Substitutions in a nanobody directed at a yippee-like protein

The starting design was a nanobody (VHH) of 121 residues, and the model could not place it on the target with any confidence. The target was a yippee-like protein from Dimargaritaceae, possibly just one domain of it. Nobody measured binding here, and every structure and outcome described came from a structure prediction model.

Target sequence: MGMKHKVYMDPKAVYSCSHCETHFTVQSELVSKNFTGRHGAAYLFHTVANVYDGKPCERTMLTGDHIVCDLYCMGCMHIVGWKYIKAFTKTEKYKENKSILEISILNRPRK

Starting nanobody: QVQLVETGGGLVQPGGSLRLSCAASGFTFSDNQMGWARQVPGKGLEWVSYIKTDGSAKYQDSVKGRFTISRDNAKSTVYLQMNSLKPEDTAVYYCATPNYSYDTKRRGLSWGQGTQVTVSS

Modelled complex:
């Protein structure tokens, strides 16, 4: 099984890698801007494409324990965020199967 | 089934050199990019370097100029030559290649079991 092709997205709506411009997701996938990553502000999205999933691991967060996997950019292999696999706290389950992208590594959509 | 086996780790003094090897099987090696990542104690994995099928290579800034990734398609092996080693290079080094992840049911990375590199006087 070979490596999948990168997904193309409309540039006016796209969030992309600031290092290599790989397209990750679009404005319509945005769930919340009220997150914090390792290096500042982070956004939660329904889906993120053109990444490799890292190994799932348990991570302790301010909102409780979660199982997450880091997301690696397919173009440059930098870690760009994480995907929530499981939230152990009932009020946090809305995060499951959604992905965080860290703003410090994003080019945001054009106006 | 993808198998990746790292060798060549060990204990070395600062300024020393090591050459890591990763023997790969279970996929068409020449059709896949290969990479190295490392896990520093108490931290998550971080990428170190990768090499594409055309031989072009990329490096994390902290290792650029000191590490060289290479591949030998005839031997299905990827190498990491590590020169001018520093204590902060101490980590378990993993070989990786893109592959379907049954754990996440998405595109992921297949990893080897890793090889310990320790840089200490």
């Amino acid at each position: 099984m070979g490596m999948k092709h990168k997904v193309y997205m409309d540039p006016k709506a796209v969030y992309s890698c600031s290092h290599c411009e790989t397209h990750f997701t679009v404005q319509s996938e945005l769930v919340s801007k009220n997150f914090t990553g390792r290096h500042g502000a982070a956004y939660l999205f329904h889906t993120v494409a053109n990444v490799y999933d890292g190994k799932p691991c348990e991570r302790t967060m301010l909102t409780g324990d979660h199982i997450v996997c880091d997301l690696y950019c397919m173009g440059c292999m930098h870690i760009v965020g994480w995907k929530y696999i499981k939230a152990f706290t009932k009020t946090e389950k809305y995060k499951e199967n959604k992905s965080i992208l860290e703003i410090s590594i994003l080019n945001r959509p054009r106006k | 089934q993808v198998q990746l086996v790292e060798t060549g780790g060990g204990l070395v003094q600062p300024g020393g050199s090591l050459r890591l090897s990763c023997a790969a099987s279970g996929f068409t090696f020449s059709d896949n990019q290969m990479g190295w990542a490392r896990q520093v104690p108490g931290k998550g994995l971080e990428w170190v370097s990768y090499i594409k099928t055309d031989g072009s290579a990329k490096y994390q800034d902290s290792v650029k100029g000191r590490f060289t990734i290479s591949r030998d398609n005839a031997k299905s092996t990827v190498y990491l030559q590590m020169n001018s080693l520093k204590p902060e290079d101490t980590a378990v080094y993993y070989c990786a290649t893109p592959n379907y992840s049954y754990d996440t049911k998405r595109r992921g990375l297949s990893w080897g079991q890793g090889t310990q590199v320790t840089v200490s006087s």

Residues are numbered sequentially along each chain, without an antibody numbering scheme. All substitutions were in the nanobody, and each step was made on the best design so far and compared with it.

Step 1. The substitutions p.Pro98Val and p.Arg106Trp were made in CDR3, where neither original residue had assignable contacts. The variant was predicted to bind the target worse and was dropped. It had no reliable pose either, so no contacts could explain the result.

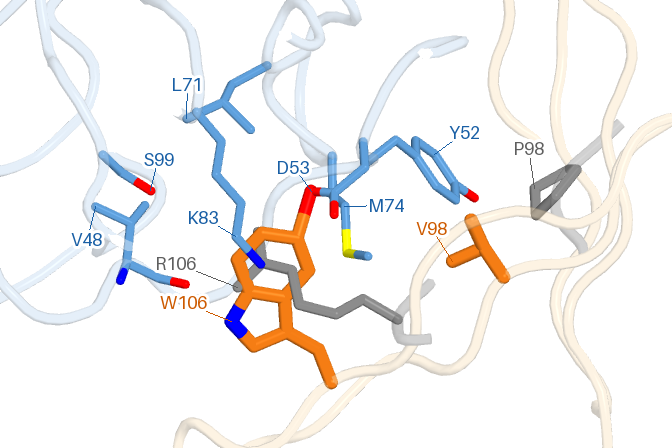
The p.Pro98Val and p.Arg106Trp sites with target Val48, Tyr52, Asp53 and Lys83, showing old side chains in gray, new ones in orange and target residues in blue. Each close-up shows one of several predicted models, with close polar atoms joined by dashes; some don't hold up in repeat predictions, and the text doesn't count them.

Step 2. In CDR1, p.Gln33Phe replaced a polar side chain of unknown contacts with an aromatic ring. The computed call was weaker binding than for the starting design, which was retained. The nanobody still did not settle on the target, and the reason for the decline was unclear.

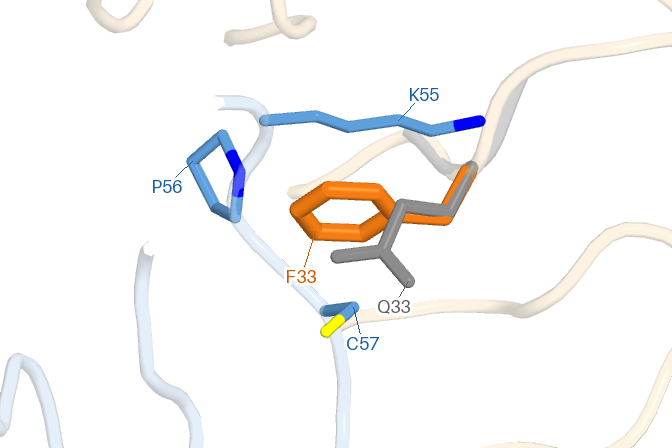
The p.Gln33Phe site with target Lys55, Pro56 and Cys57, the old binder laid onto the new pose.

Step 3. Here p.Gln33Phe was paired with p.Tyr50His in CDR2, again with no known partners for the old residues. Predicted recognition of the target was poorer than in the starting design. The pose remained uncertain, leaving nothing structural to interpret, and the pair was set aside.

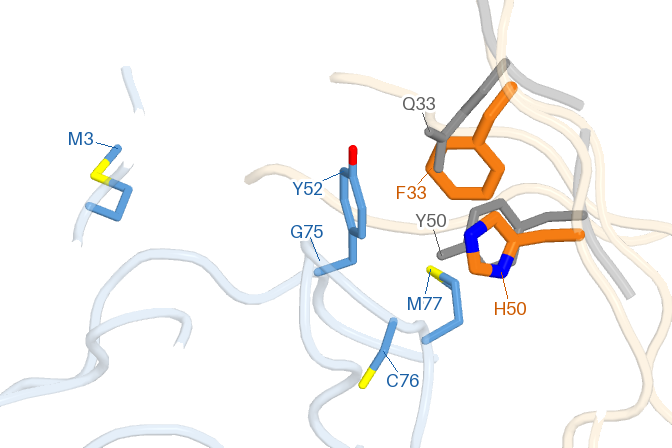
The p.Gln33Phe and p.Tyr50His sites with target Met3, Tyr52 and Met77.

Step 4. The substitutions p.Asp103Phe and p.Gly108Gln removed a negative charge and a flexible glycine from the still unplaced CDR3. Modelled affinity improved, and this became the best design so far. There was now a pose to read, in which Gln108 lay against target Asp53, while Phe103 made no consistent contact. Neighbouring nanobody residues 107 and 109 made backbone hydrogen bonds with Asp53, which sits in a strand. Losing the glycine may have helped the loop hold an extended shape alongside that strand, although the two substitutions were not tested separately.

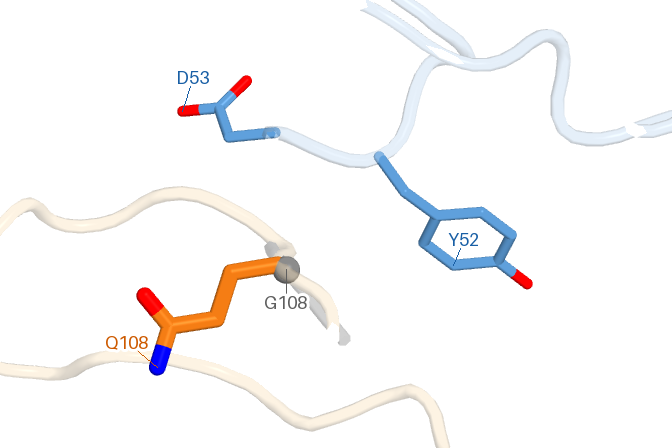
The p.Gly108Gln site with target Tyr52 and Asp53.

Step 5. The substitution p.Arg107Trp changed a CDR3 residue that rested on target His5, Tyr52 and Met74 and hydrogen-bonded to Asp53 through its backbone. The variant was predicted to bind far better and was carried forward. Trp107 kept the same partners and the same backbone bond, so the gain probably lay in the quality of the packing. A broad, rigid indole should suit an aromatic and methionine surface better than a flexible, charged arginine, which is costly to strip of water.

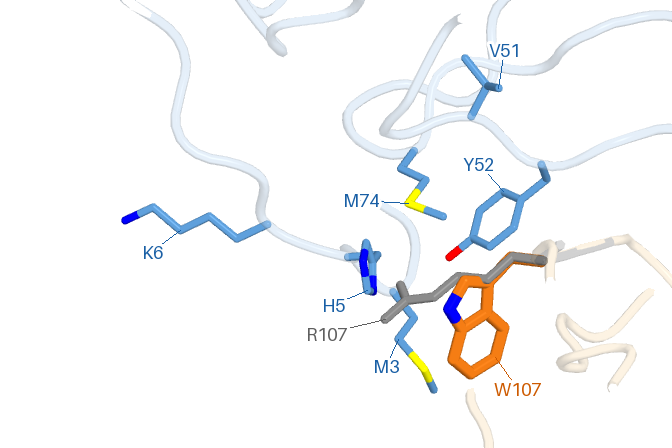
The p.Arg107Trp site with target His5, Tyr52 and Met74.

Step 6. The next pair was p.Pro98Trp and p.Arg106Leu. Pro98 had packed against target Tyr52. Arg106 had lain on Asp53, formed a salt bridge with it and hydrogen-bonded to the backbone of Val48, though it also came near the like charge of target Lys83. Computed binding was much weaker, and both substitutions were discarded. The model no longer found a dependable pose. Leucine cannot make arginine's polar interactions, and tryptophan is far bulkier than proline, so either could have been responsible.

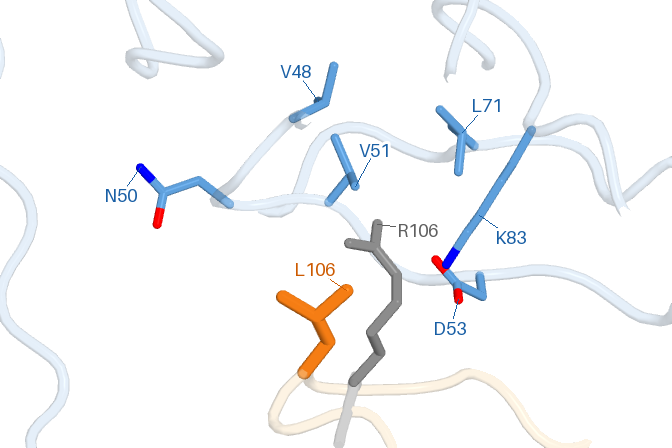
The p.Arg106Leu site with target Val48, Asp53 and Lys83.

Step 7. This step combined p.Gln33Tyr with the reversion p.Gln108Gly. Gln33 had only grazed target Met1, Gly2 and Met3, and Gln108 had rested on Asp53. Recognition was predicted to be poorer than in the step 5 design, which stayed in place. Tyr33 packed against Gly2 and Met3, but Gly108 merely brushed Tyr52 and Asp53, and nanobody Tyr50 lost its contact with target Met77. A looser CDR3 would fit with step 4, but the tyrosine may have contributed too.

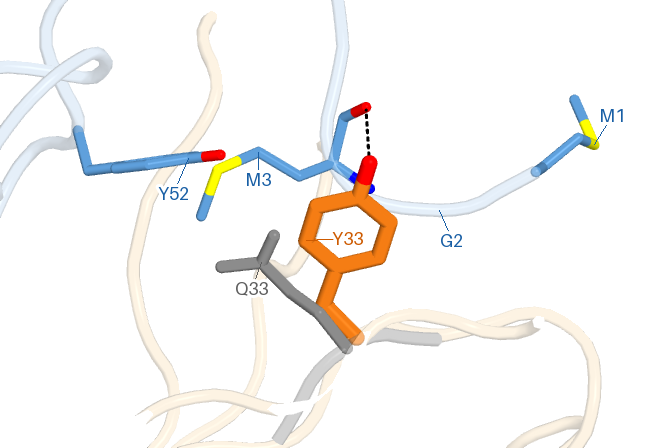
The p.Gln33Tyr site with target Met1, Gly2, Met3 and Tyr52.

Step 8. Three substitutions came together, p.Lys52Met in CDR2 and p.Arg106Tyr and p.Leu109Ile in CDR3. Nanobody Lys52 had no consistent partner, and Arg106 held target Asp53 and Val48. Leu109 lay against target Tyr52, Tyr72 and Met77, with its backbone bonded to Asp53. Predicted affinity declined steeply, and the variant was dropped. Its pose could not be defined. The salt bridge was again forfeited, and isoleucine, branched close to the backbone, may have fitted leucine's site badly, but the blame could not be divided.

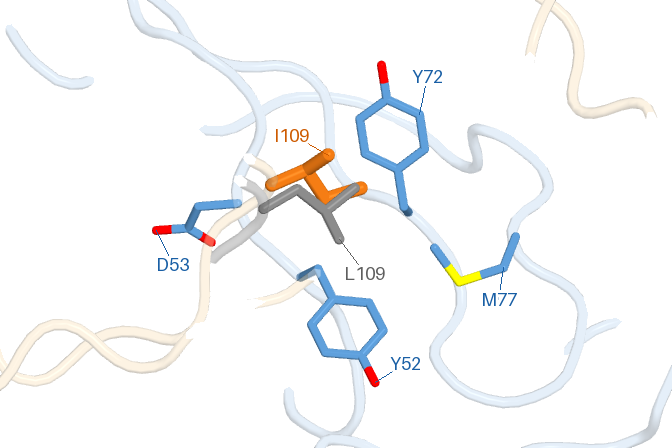
The p.Leu109Ile site with target Tyr52, Asp53, Tyr72 and Met77.

Step 9. The substitutions were p.Tyr50His and p.Pro98Arg. Tyr50 had touched target Met1 and Met77, and Pro98 had touched Tyr52. The variant was expected to bind worse and was not kept. His50 retained Met1 but lost Met77, while Arg98 reached Met1 and Met3 as well as Tyr52. The extra reach did not pay off, perhaps because it put a charge among nonpolar side chains and gave up proline's backbone restraint. The histidine's share was unknown.

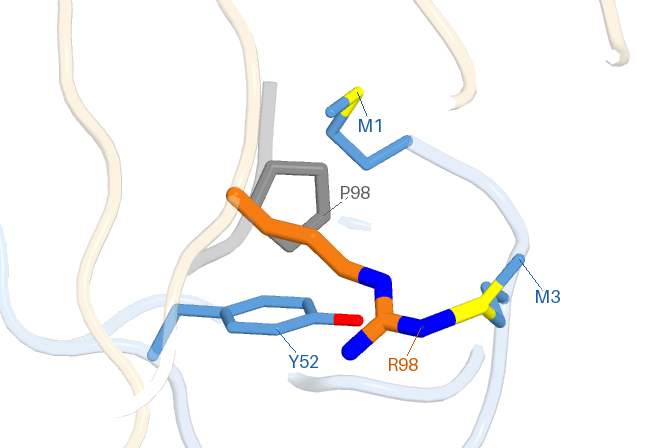
The p.Pro98Arg site with target Met1, Met3 and Tyr52.

Step 10. Next, p.Pro98Arg was paired with p.Gln33Glu, at the positions that lay on target Tyr52 and skimmed the target's N terminus, respectively. The prediction was for weakened binding, so the best design so far was unchanged. Arg98 stayed on Tyr52, and Glu33 made only glancing contact with Met1 and Gly2. The pose shifted, with framework Trp47 meeting target Met1 and nanobody Tyr50 leaving Met77. This largely nonpolar patch probably offered little to either new charge.

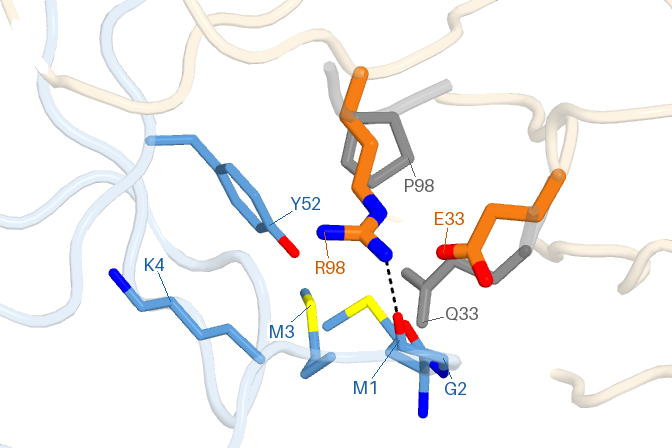
The p.Gln33Glu and p.Pro98Arg sites with target Met1, Gly2, Met3 and Tyr52.

Step 11. The single substitution p.Gln33Phe was revisited, now in a design where Gln33 lightly touched the first three target residues. Modelled recognition was about equal to that of the best design so far, and the substitution was not adopted. Phe33 packed against target Met3 and Tyr52, and Arg106 now also lay against target Lys83. The ring was accommodated, but the added contacts brought no evident benefit.

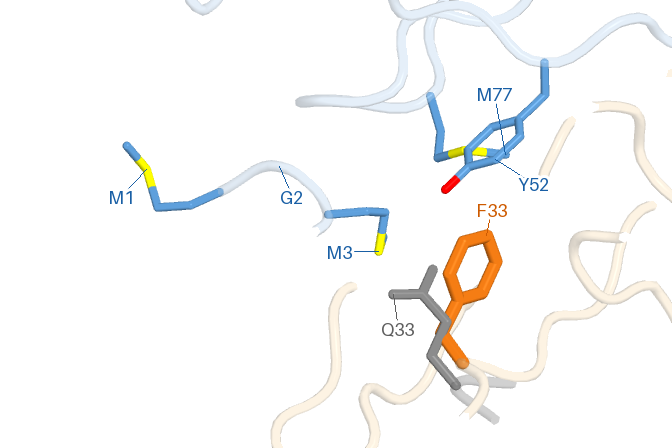
The p.Gln33Phe site with target Met1, Met3, Tyr52 and Met77.

Step 12. The substitution p.Gln33Tyr was combined with two reversions, p.Trp107Arg and p.Gln108Gly. Gln33 had sat at the fringe of the target's N terminus, Trp107 on His5, Tyr52 and Met74, and Gln108 on Asp53. Computed affinity fell a long way, and the variant was discarded. It had no trustworthy pose. It differed from the step 7 variant only at position 107, and that variant had kept its pose and lost less ground, which again pointed to the value of the tryptophan.

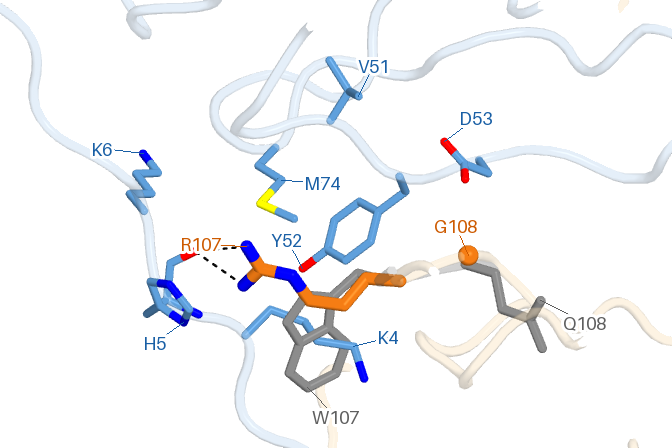
The p.Trp107Arg and p.Gln108Gly sites with target His5, Tyr52, Asp53 and Met74.

Step 13. This step introduced p.Tyr50His, p.Lys58Glu and p.Pro98Asp. Tyr50 had contacted target Met1 and Met77, Lys58 in CDR2 had no regular partner, and Pro98 had contacted Tyr52. The variant was predicted to bind much worse and went no further. The model could not place it reliably. An aspartate would be costly to bury against Tyr52, and every variant lacking Pro98 had fared poorly, but that position was never changed alone.

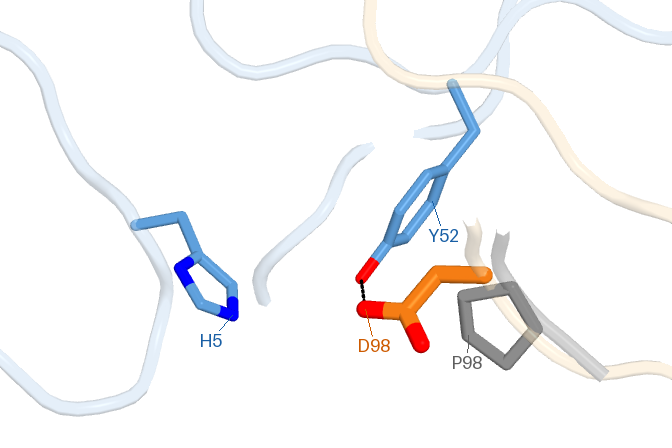
The p.Pro98Asp site with target His5 and Tyr52.

Step 14. The substitution p.Leu109Met altered the CDR3 side chain lying against target Tyr52, Tyr72 and Met77. Binding was computed to be weaker, and leucine was retained. Met109 kept Tyr52, Met77 and the backbone bond to Asp53 but lost Tyr72, while Trp107 picked up target Lys4. Since both side chains are hydrophobic, shape was the likely issue, with the unbranched, flexible methionine filling the site less well.

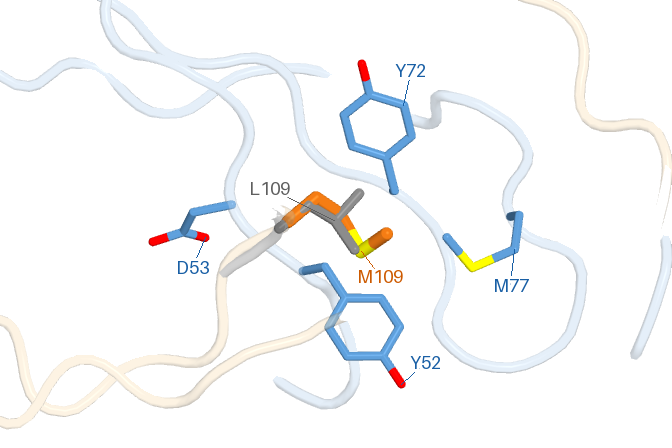
The p.Leu109Met site with target Tyr52, Asp53, Tyr72 and Met77.

Step 15. The substitutions p.Gln33Phe and p.Tyr50His were joined by p.Ala57Thr in CDR2. Gln33 had grazed the target's N terminus, Tyr50 had rested on Met1 and Met77, and Ala57 had no steady partner. Predicted recognition improved, and this became the best design so far. Phe33 now packed against target Met1, Tyr52 and Met77, His50 only brushed Met77, and Thr57 made no lasting contact. The smaller histidine may have made room for the phenylalanine to take over both methionines. Phe33 alone had been neutral in step 11, so the gain seemed to need His50, Thr57 or both. The same 33 and 50 pair had not helped in step 3, before the CDR3 changes.

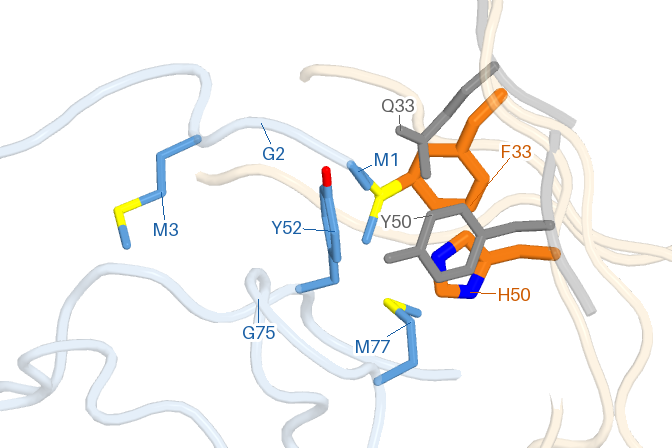
The p.Gln33Phe and p.Tyr50His sites with target Met1, Met3, Tyr52 and Met77.

Step 16. The substitution p.Leu109Asp put a carboxylate in place of the leucine that packed against target Tyr52, Tyr72 and Met77 and bonded to Asp53 through its backbone. Modelled affinity dropped sharply from that of the step 15 design, and the substitution was rejected. No convincing pose remained. Aspartate probably sacrificed the hydrophobic packing while bringing a negative charge close to target Asp53.

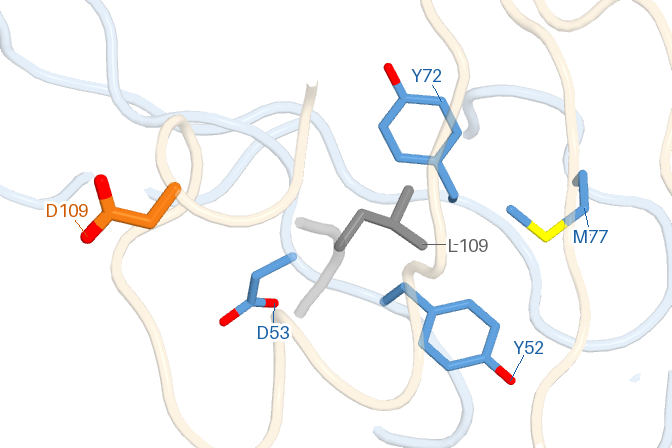
The p.Leu109Asp site with target Tyr52, Asp53, Tyr72 and Met77, the variant laid onto the earlier design's pose.

The best design overall was that of step 15, carrying p.Gln33Phe, p.Tyr50His, p.Ala57Thr, p.Asp103Phe, p.Arg107Trp and p.Gly108Gln. It was predicted to bind far better than the starting design, although the model was only moderately confident of its interface.

Final nanobody: QVQLVETGGGLVQPGGSLRLSCAASGFTFSDNFMGWARQVPGKGLEWVSHIKTDGSTKYQDSVKGRFTISRDNAKSTVYLQMNSLKPEDTAVYYCATPNYSYFTKRWQLSWGQGTQVTVSS

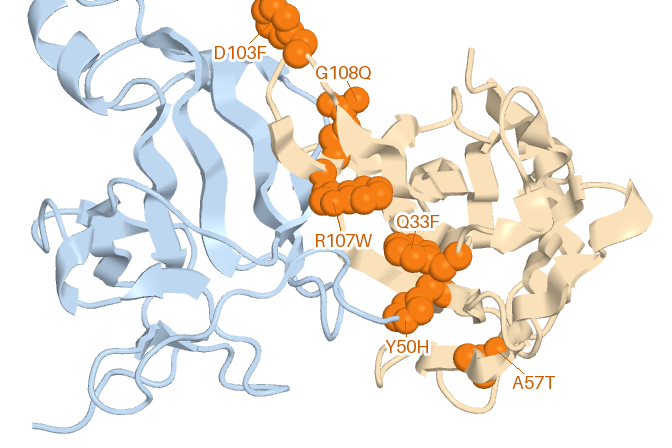
The whole final complex, with the target in pale blue, the nanobody in pale orange and the side chains that differ from the start as orange spheres.

The predictions favored a nanobody whose CDR3 ran along the target strand bearing Tyr52 and Asp53, with residues 107 and 109 making backbone hydrogen bonds to Asp53. The clearest side-chain preferences, each supported by single substitutions, were a large aromatic at 107, where tryptophan covered target Tyr52 and Met74, and a well-fitting hydrophobe at 109, where leucine met Tyr52, Tyr72 and Met77. On less direct evidence, they favored arginine at 106 for target Asp53 and the Val48 backbone, glutamine over glycine at 108, and compact proline at 98 against Tyr52. Framework Trp47 packed on target Tyr72 and Met77, and framework Trp111 on Tyr72. Phenylalanine at 33 filled out the contact with Met1, Tyr52 and Met77, but helped only in the company of His50 and Thr57. The models argued against charged residues at 98, 107 or 109, against giving up the Arg106 salt bridge, and against even a conservative change of shape at Leu109.